# Reshaping a nanobody against a Terriglobia response regulatory domain

The target was a response regulatory domain-containing protein from Terriglobia: MRSGSQDDNPATILAVDDDRAVLSLLEQVLQEAGYRVLAADGGWNAVKEFESSREPVELLLTDVIMPDLTGPVLAERLRARKPDLRVLFISGFHDADLVQRFVTRRGFTLLPKPFTVEALLRVVQEALQPVKS

The starting binder was a nanobody, numbered here sequentially along its chain: QVQLVETGGGSVQAGDSLTLSCAASERIESFVVIGWYRQVPGKEREPVAALDLLELETNYADSVEGRFTISRDNAKNTMYLRMSSLKPEDTAVYYCAATKVSKSGRTYKYWGQGTQVTVSS

The two are predicted to dock like this:
């Protein structure tokens, strides 16, 4: 299992949320857990961070609703570049049912806001585990 | 603020094809849904085709499935409706419509001015 805390090559997570308070919390919690964190305050800034990263991004952690680009469209764009990119959605959007079909069909996890530190770290750790066929 | 402008309407004969364009004042990808509705005088607007940018799906009304194709050119901020095998019952005013959703879940819907499509038998 890869956590990043005892590894000199920690997993890189691209955290994306247009709410600065949420973004700061994500960055702080994930860095403390030992991940390398790239932070972006919008969908297009996330594309820029992804393209300029020295290390491969292994997990996209993104809000679903953002003013410039939806989380699902962002994920689609980045997976076109890196097909094995893992994706985890977060949402404070009351109508999470709008994405229910997407989550069910694609098997992505949706972490609702507000979330505990423990829930965040658990779903991130699960999202980074290797897929067995 | 969001502006949608339809072009490409006109008069054609049954069996012909026609392509509508919807130019948006911002990137197509900023919407959660963008698509086409149509309205026959005296009836409500009905959905025709839509790009769902949360579920990453394309949806068509049963009456047009297999004949109409929705597509987009992200670089031009433009959505298209390619209409094939047109029938007189496709005669309507066609509207481009787009939806945004705020962080609080409030829905905002934007409409173009409409473009007339007339199909003669």
């Amino acid at each position: 299992m890869r956590s990043g805390s005892q590894d000199d090559n920690p997993a890189t997570i691209l955290a994306v949320d247009d709410d600065r308070a949420v973004l700061s919390l994500l960055e702080q919690v994930l860095q403390e857990a030992g991940y390398r964190v790239l932070a972006a305050d919008g969908g297009w800034n996330a594309v820029k961070e992804f393209e300029s990263s020295r290390e491969p991004v292994e997990l996209l952690l993104t809000d679903v609703i953002m003013p410039d680009l939806t989380g699902p469209v962002l994920a689609e764009r980045l997976r076109a570049r890196k097909p094995d990119l893992r994706v985890l959605f977060i949402s404070g959007f009351h109508d999470a049912d709008l994405v229910q079909r997407f989550v069910t069909r694609r098997g992505f996890t949706l972490l609702p806001k507000p979330f505990t530190v423990e829930a965040l770290l658990r779903v991130v750790q699960e999202a980074l585990q290797p897929v067995k066929s | 603020q969001v502006q949608l402008v339809e072009t490409g309407g006109g008069s054609v004969q049954a069996g012909d094809s026609l392509t509508l364009s919807c130019a948006a004042s911002e990137r197509i990808e900023s919407f959660v849904v963008i698509g086409w509705y149509r309205q026959v005088p005296g009836k409500e607007r009905e959905p025709v085709a839509a790009l769902d940018l949360l579920e990453l799906e394309t949806n068509y009304a049963d009456s047009v499935e297999g004949r109409f194709t929705i597509s987009r050119d992200n670089a031009k901020n433009t959505m298209y409706l390619r209409m094939s095998s047109l029938k007189p019952e496709d005669t309507a005013v066609y509207y481009c419509a787009a939806t945004k959703v705020s962080k609080s879940g409030r829905t905002y819907k934007y409409w173009g001015q409409g473009t007339q499509v007339t199909v003669s038998s």

The site combined a helical surface, including target Trp44, Val73, Leu98 and Phe102, with loops carrying Ile65, Thr70 and the acidic Asp18. The binder's CDR1 lay near target Trp44, CDR2 rested on the hydrophobic patch bordered by Arg101 and Arg105, and CDR3 reached the aspartates. All structures and binding effects came from computation, with nothing measured at the bench. Each candidate was made from the current lead, initially the starting binder.

## CDR2 beside the target's arginines

The Glu55Arg candidate was set against the current lead, and its predicted binding was indistinguishable. Binder Glu55 had formed a salt bridge with target Arg101, whereas arginine put a like charge there and packed against target Leu98. The new packing may have offset the lost attraction. The lead was unchanged.

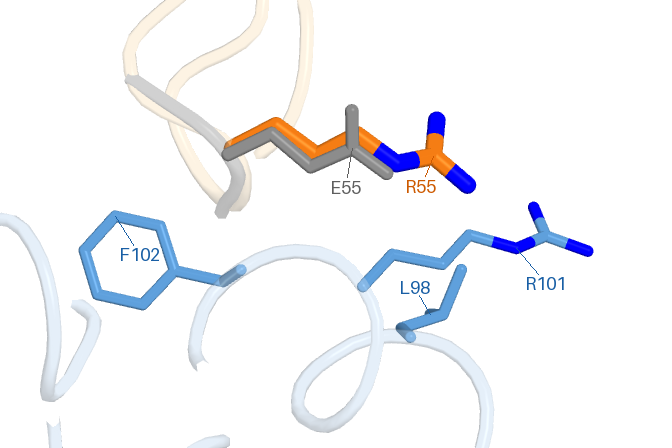
Glu55Arg near target Leu98, Arg101 and Phe102, with the old side chain gray, the new one orange and target residues blue. Here and below, any dashes link polar atoms that lie close in one sampled model; a bond that most other predictions lack is treated as absent in the text.

With Glu55Arg, Leu56Met and Ser104Gly together, the modelled complex weakened. Methionine kept the leucine's partners, while glycine gave up a faint contact with target His94. Salt bridges from binder Glu57 to target Arg105 and from binder Lys103 to target Asp17 also disappeared. These losses may have mattered, but could not be assigned to one replacement.

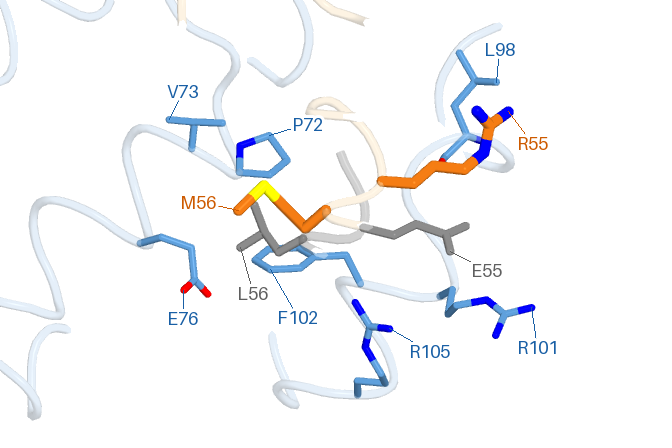
Leu56Met and Glu55Arg near target Pro72, Val73, Leu98 and Phe102.

Predicted binding with Glu55Trp, Leu56Val and Lys103Ile worsened greatly, and no reliable pose emerged. Binder Lys103 had paired with target Asp17, Asp18 and Asp63, which isoleucine cannot do. That was a plausible cause, although the CDR2 replacements could also have contributed.

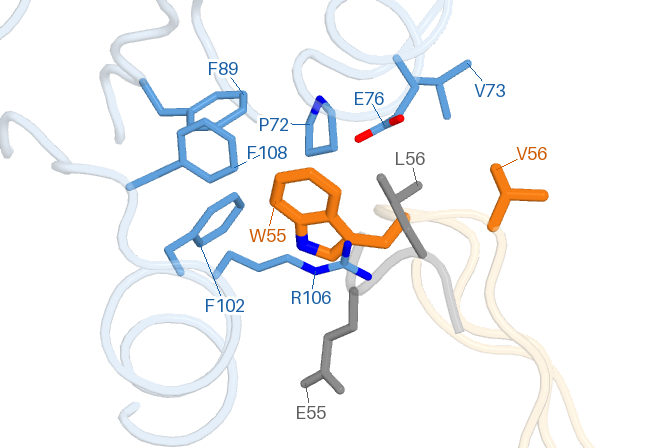
Glu55Trp and Leu56Val near target Pro72, Val73, Glu76 and Phe102.

## CDR1 and the central hydrophobic patch

Modeling suggested that, upon Arg27Phe, the binder lost much of its affinity. Arginine had lain against target Trp44, but phenylalanine only grazed Trp44 and Asp68. CDR2 also lost packing against target Ile65 and Phe102. The long, flexible arginine seemed to suit the indole ring better than a rigid aromatic did.

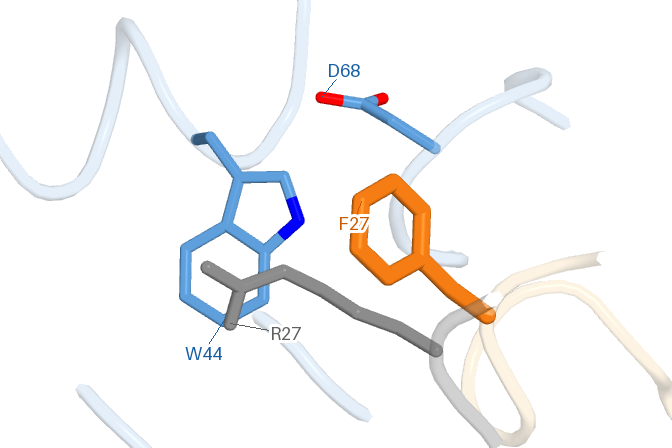
Arg27Phe beside target Trp44 and Asp68.

The binder bearing Leu53Phe, Leu54Ile and Glu55Arg was predicted to stick better, and became the current lead. Phe53 preserved the backbone hydrogen bond to target Thr70 and the packing on Val73. Ile54 kept target Thr70 and Leu98 but traded Ile65 and Pro72 for Val99, while binder Ser104 gained a backbone hydrogen bond to target His94. Since Glu55Arg alone had been neutral, the gain probably involved one or both hydrophobic replacements.

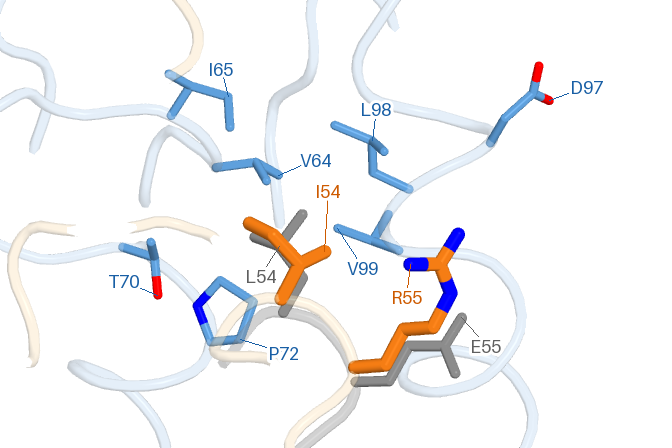
Leu54Ile and Glu55Arg near target Ile65, Thr70, Leu98 and Val99.

With Phe31Ile, the binder was expected to bind far less avidly. Phenylalanine had only brushed target Thr70, and isoleucine made no lasting contact. So small a difference did not explain the result; the ring may have supported the binder's own loops.

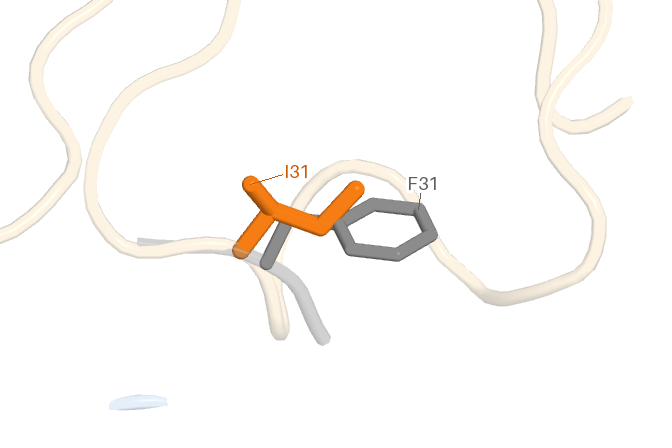
Phe31Ile, with no target residue near enough to be drawn.

The candidate carrying Arg27Phe, Leu56Arg and Gly105Thr was far inferior to the current lead in predicted binding, and had no dependable pose. Arg27Phe had already been costly alone. Putting a charge where binder Leu56 had met target Pro72, Val73 and Phe102 may have added to the damage.

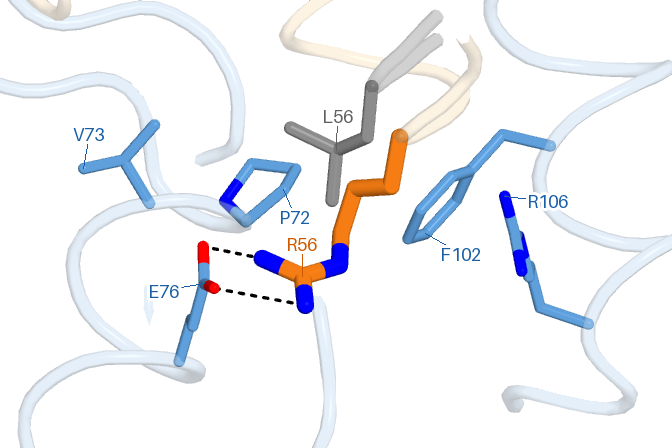
Leu56Arg near target Pro72, Val73, Glu76 and Phe102.

Owing to Leu56Met, the modelled complex strengthened, and this candidate became the current lead. Methionine retained the packing on target Pro72, Val73, Glu76 and Phe102, and a backbone hydrogen bond to target Arg105 appeared. Binder Ile54 also reached target Val64. An unbranched, flexible side chain probably let the loop settle more closely. The earlier setback involving Leu56Met therefore seemed to reflect its context.

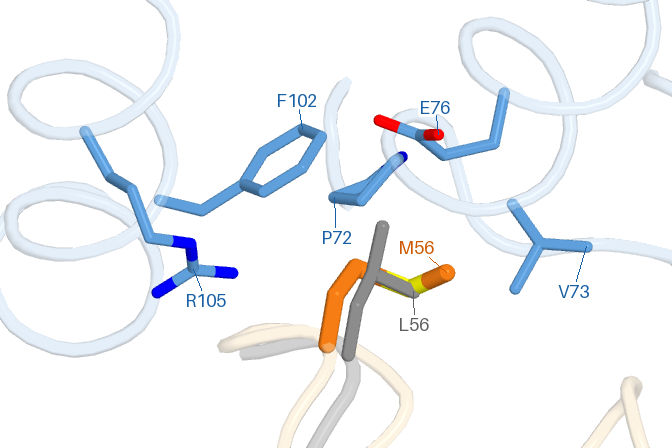
Leu56Met among target Pro72, Val73, Glu76, Phe102 and Arg105.

Computed binding with Phe53Thr, Ile54Tyr and Met56Leu fell sharply, leaving no trustworthy pose. Leucine had been workable at binder position 56, so suspicion fell mainly on the others. Threonine offered less surface to target Val73, and tyrosine may have been too large for the space by target Thr70, Leu98 and Val99.

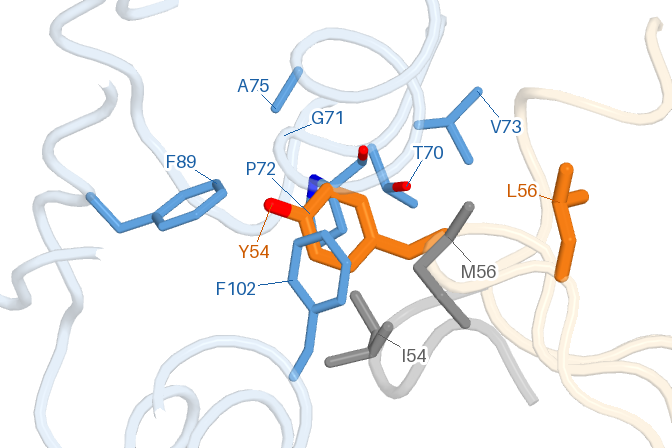
Ile54Tyr and Met56Leu, laid onto the earlier design's pose, near target Thr70, Pro72, Val73 and Phe102.

## Around target Ile65 and Thr70

Modeling suggested that, upon Val32Ile, the binder retained about the same affinity. The larger side chain packed against target Thr70, which valine had scarcely reached, and binder Lys100 hydrogen-bonded to the backbone of target Pro67. However, binder Lys103 lost its salt bridges to the aspartates. Gains and losses apparently balanced, and the replacement was not kept.

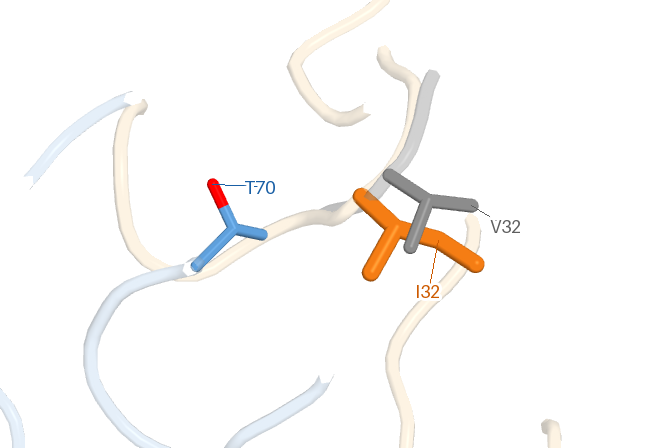
Val32Ile beside target Thr70.

The binder bearing Val101Ala and Thr107Lys was predicted to hold the target better, and became the current lead. Alanine kept the valine's contact with target Ile65 but not Leu98, which the new lysine lightly touched. Binder Lys100 gained the hydrogen bond to the backbone of target Pro67, this time with the Lys103 salt bridges intact. CDR3 may have seated better, although neither replacement was tested alone.

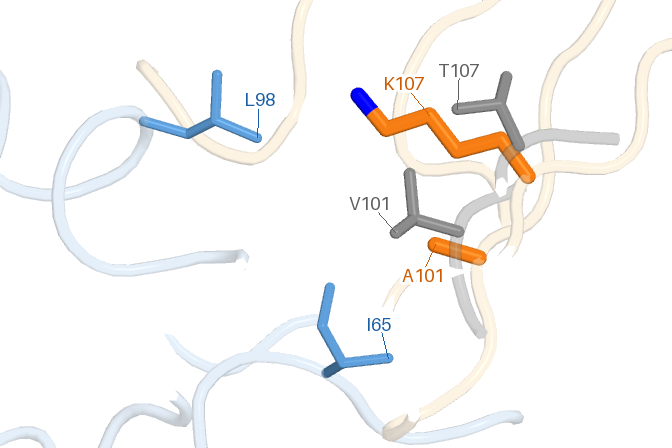
Val101Ala and Thr107Lys near target Ile65 and Leu98.

## The CDR1 and CDR2 faces

With Phe31Trp and Arg55Phe, the binder was expected to bind much less avidly. Tryptophan still only skimmed target Thr70. Phe55 packed on target Phe93, Leu98 and Phe102, but lacked the backbone hydrogen bond that Arg55 had by then formed with target Arg105. Binder Ile54 lost target Leu98 and Val99, suggesting that the new packing came at its expense.

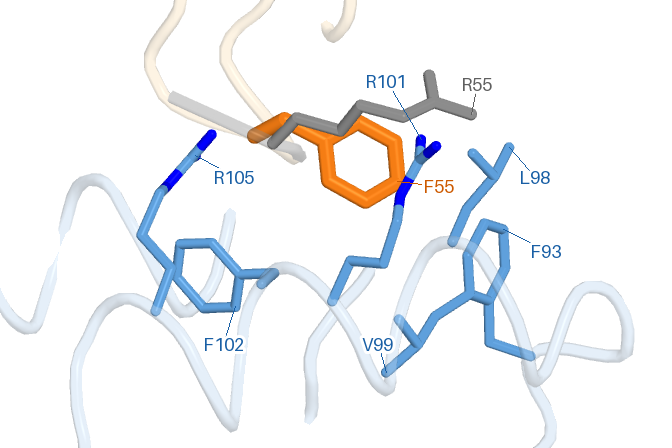
Arg55Phe near target Phe93, Leu98, Val99 and Phe102.

Set against the current lead, the candidate with Arg27Gly and Arg55Pro showed far inferior predicted binding. Glycine abandoned target Trp44. Proline packed on target Pro72, Arg101, Phe102 and Arg106, and binder Asp52 gained a salt bridge to target Arg101, but Ile54 again left Leu98 and Val99. The new contacts apparently did not make up for the old.

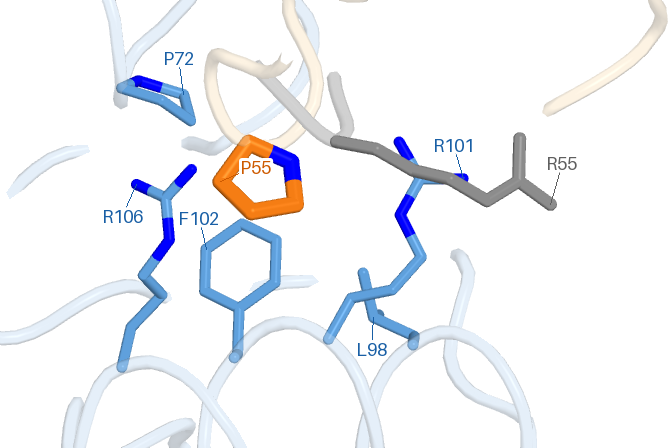
Arg55Pro near target Pro72, Arg101, Phe102 and Arg106.

Ser30Phe together with Ser102Ile greatly weakened the modelled complex, which had no well-defined pose. Binder Ser30 had rested against target Asp68, and binder Ser102 had just reached target Ile65. Either larger, nonpolar side chain might have crowded these target loops.

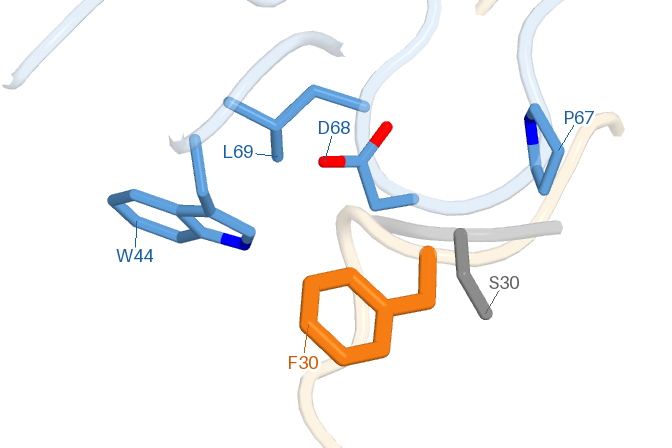
Ser30Phe near target Trp44, Pro67, Asp68 and Leu69.

Predicted binding with Arg27Asn, Phe53Ile and Gly105Thr worsened greatly, again without a credible pose. Asparagine offered less reach toward target Trp44, isoleucine changed the shape presented to target Val73, and threonine could have constrained CDR3 near target His94. Their effects could not be separated.

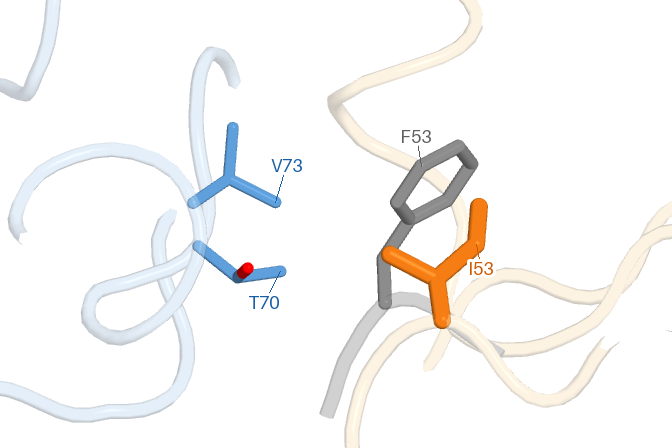
Phe53Ile beside target Thr70 and Val73.

Modeling suggested that, upon Ile54Trp, the binder lost a great deal of affinity, and its placement became uncertain. Isoleucine had fitted among target Val64, Ile65, Thr70, Leu98 and Val99. The indole was probably too bulky, consistent with the poor showing of the Tyr54 candidate.

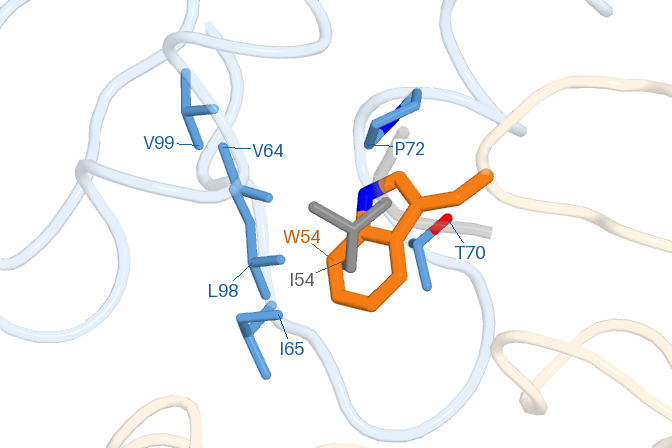
Ile54Trp among target Val64, Ile65, Thr70, Leu98 and Val99.

The binder bearing Arg55Gly was predicted to stick less well than the current lead. Glycine lost the packing on target Leu98 and the backbone hydrogen bond to Arg105, which it now only grazed. Relieving the like charge near target Arg101 was apparently insufficient compensation, and glycine may also have loosened the loop.

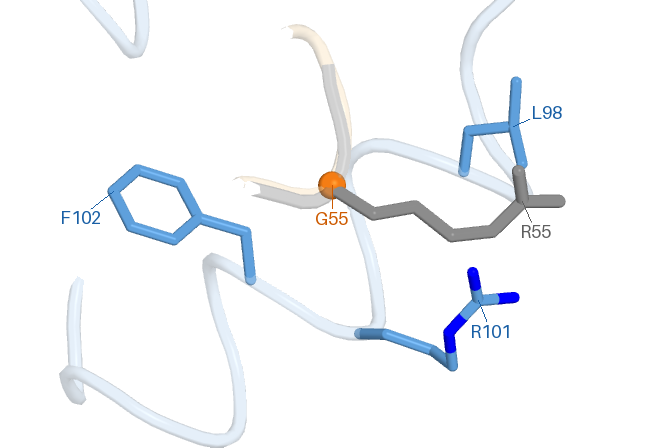
Arg55Gly near target Leu98, Arg101 and Phe102.

## What the target favored

The best design carried Leu53Phe, Leu54Ile, Glu55Arg, Leu56Met, Val101Ala and Thr107Lys. It had a confidently modelled interface and far better predicted binding than the start.

Its sequence was: QVQLVETGGGSVQAGDSLTLSCAASERIESFVVIGWYRQVPGKEREPVAALDFIRMETNYADSVEGRFTISRDNAKNTMYLRMSSLKPEDTAVYYCAATKASKSGRKYKYWGQGTQVTVSS

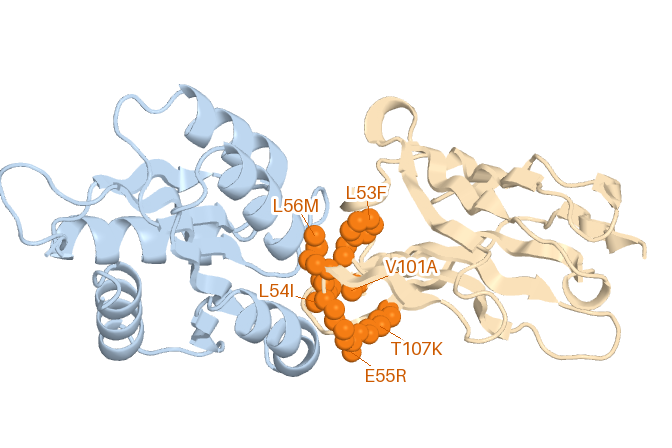
The final complex, with the target pale blue, the binder pale orange and side chains differing from the start as orange spheres.

The predictions favored a hydrophobic CDR2 fitted closely to the target's central patch: phenylalanine at binder position 53 against Val73, a compact aliphatic residue at 54 beside Leu98 and Val99, and methionine at 56 against Pro72 and Phe102. Position 55 accepted either glutamate or arginine in the starting context.

Around that core, the favored design kept Arg27 on target Trp44, Glu29 paired with target Arg77, and Glu57 paired with target Arg101 and Arg105. In CDR3, Lys103 met the target's aspartates and Lys100 bonded to the backbone of target Pro67. Binder Phe31 appeared worth preserving despite its slight contact.

The predictions argued against phenylalanine at binder position 27, isoleucine at 31, large aromatics at 54 and glycine at 55. They also cautioned against adding contacts that drew Ile54 away from target Leu98 and Val99.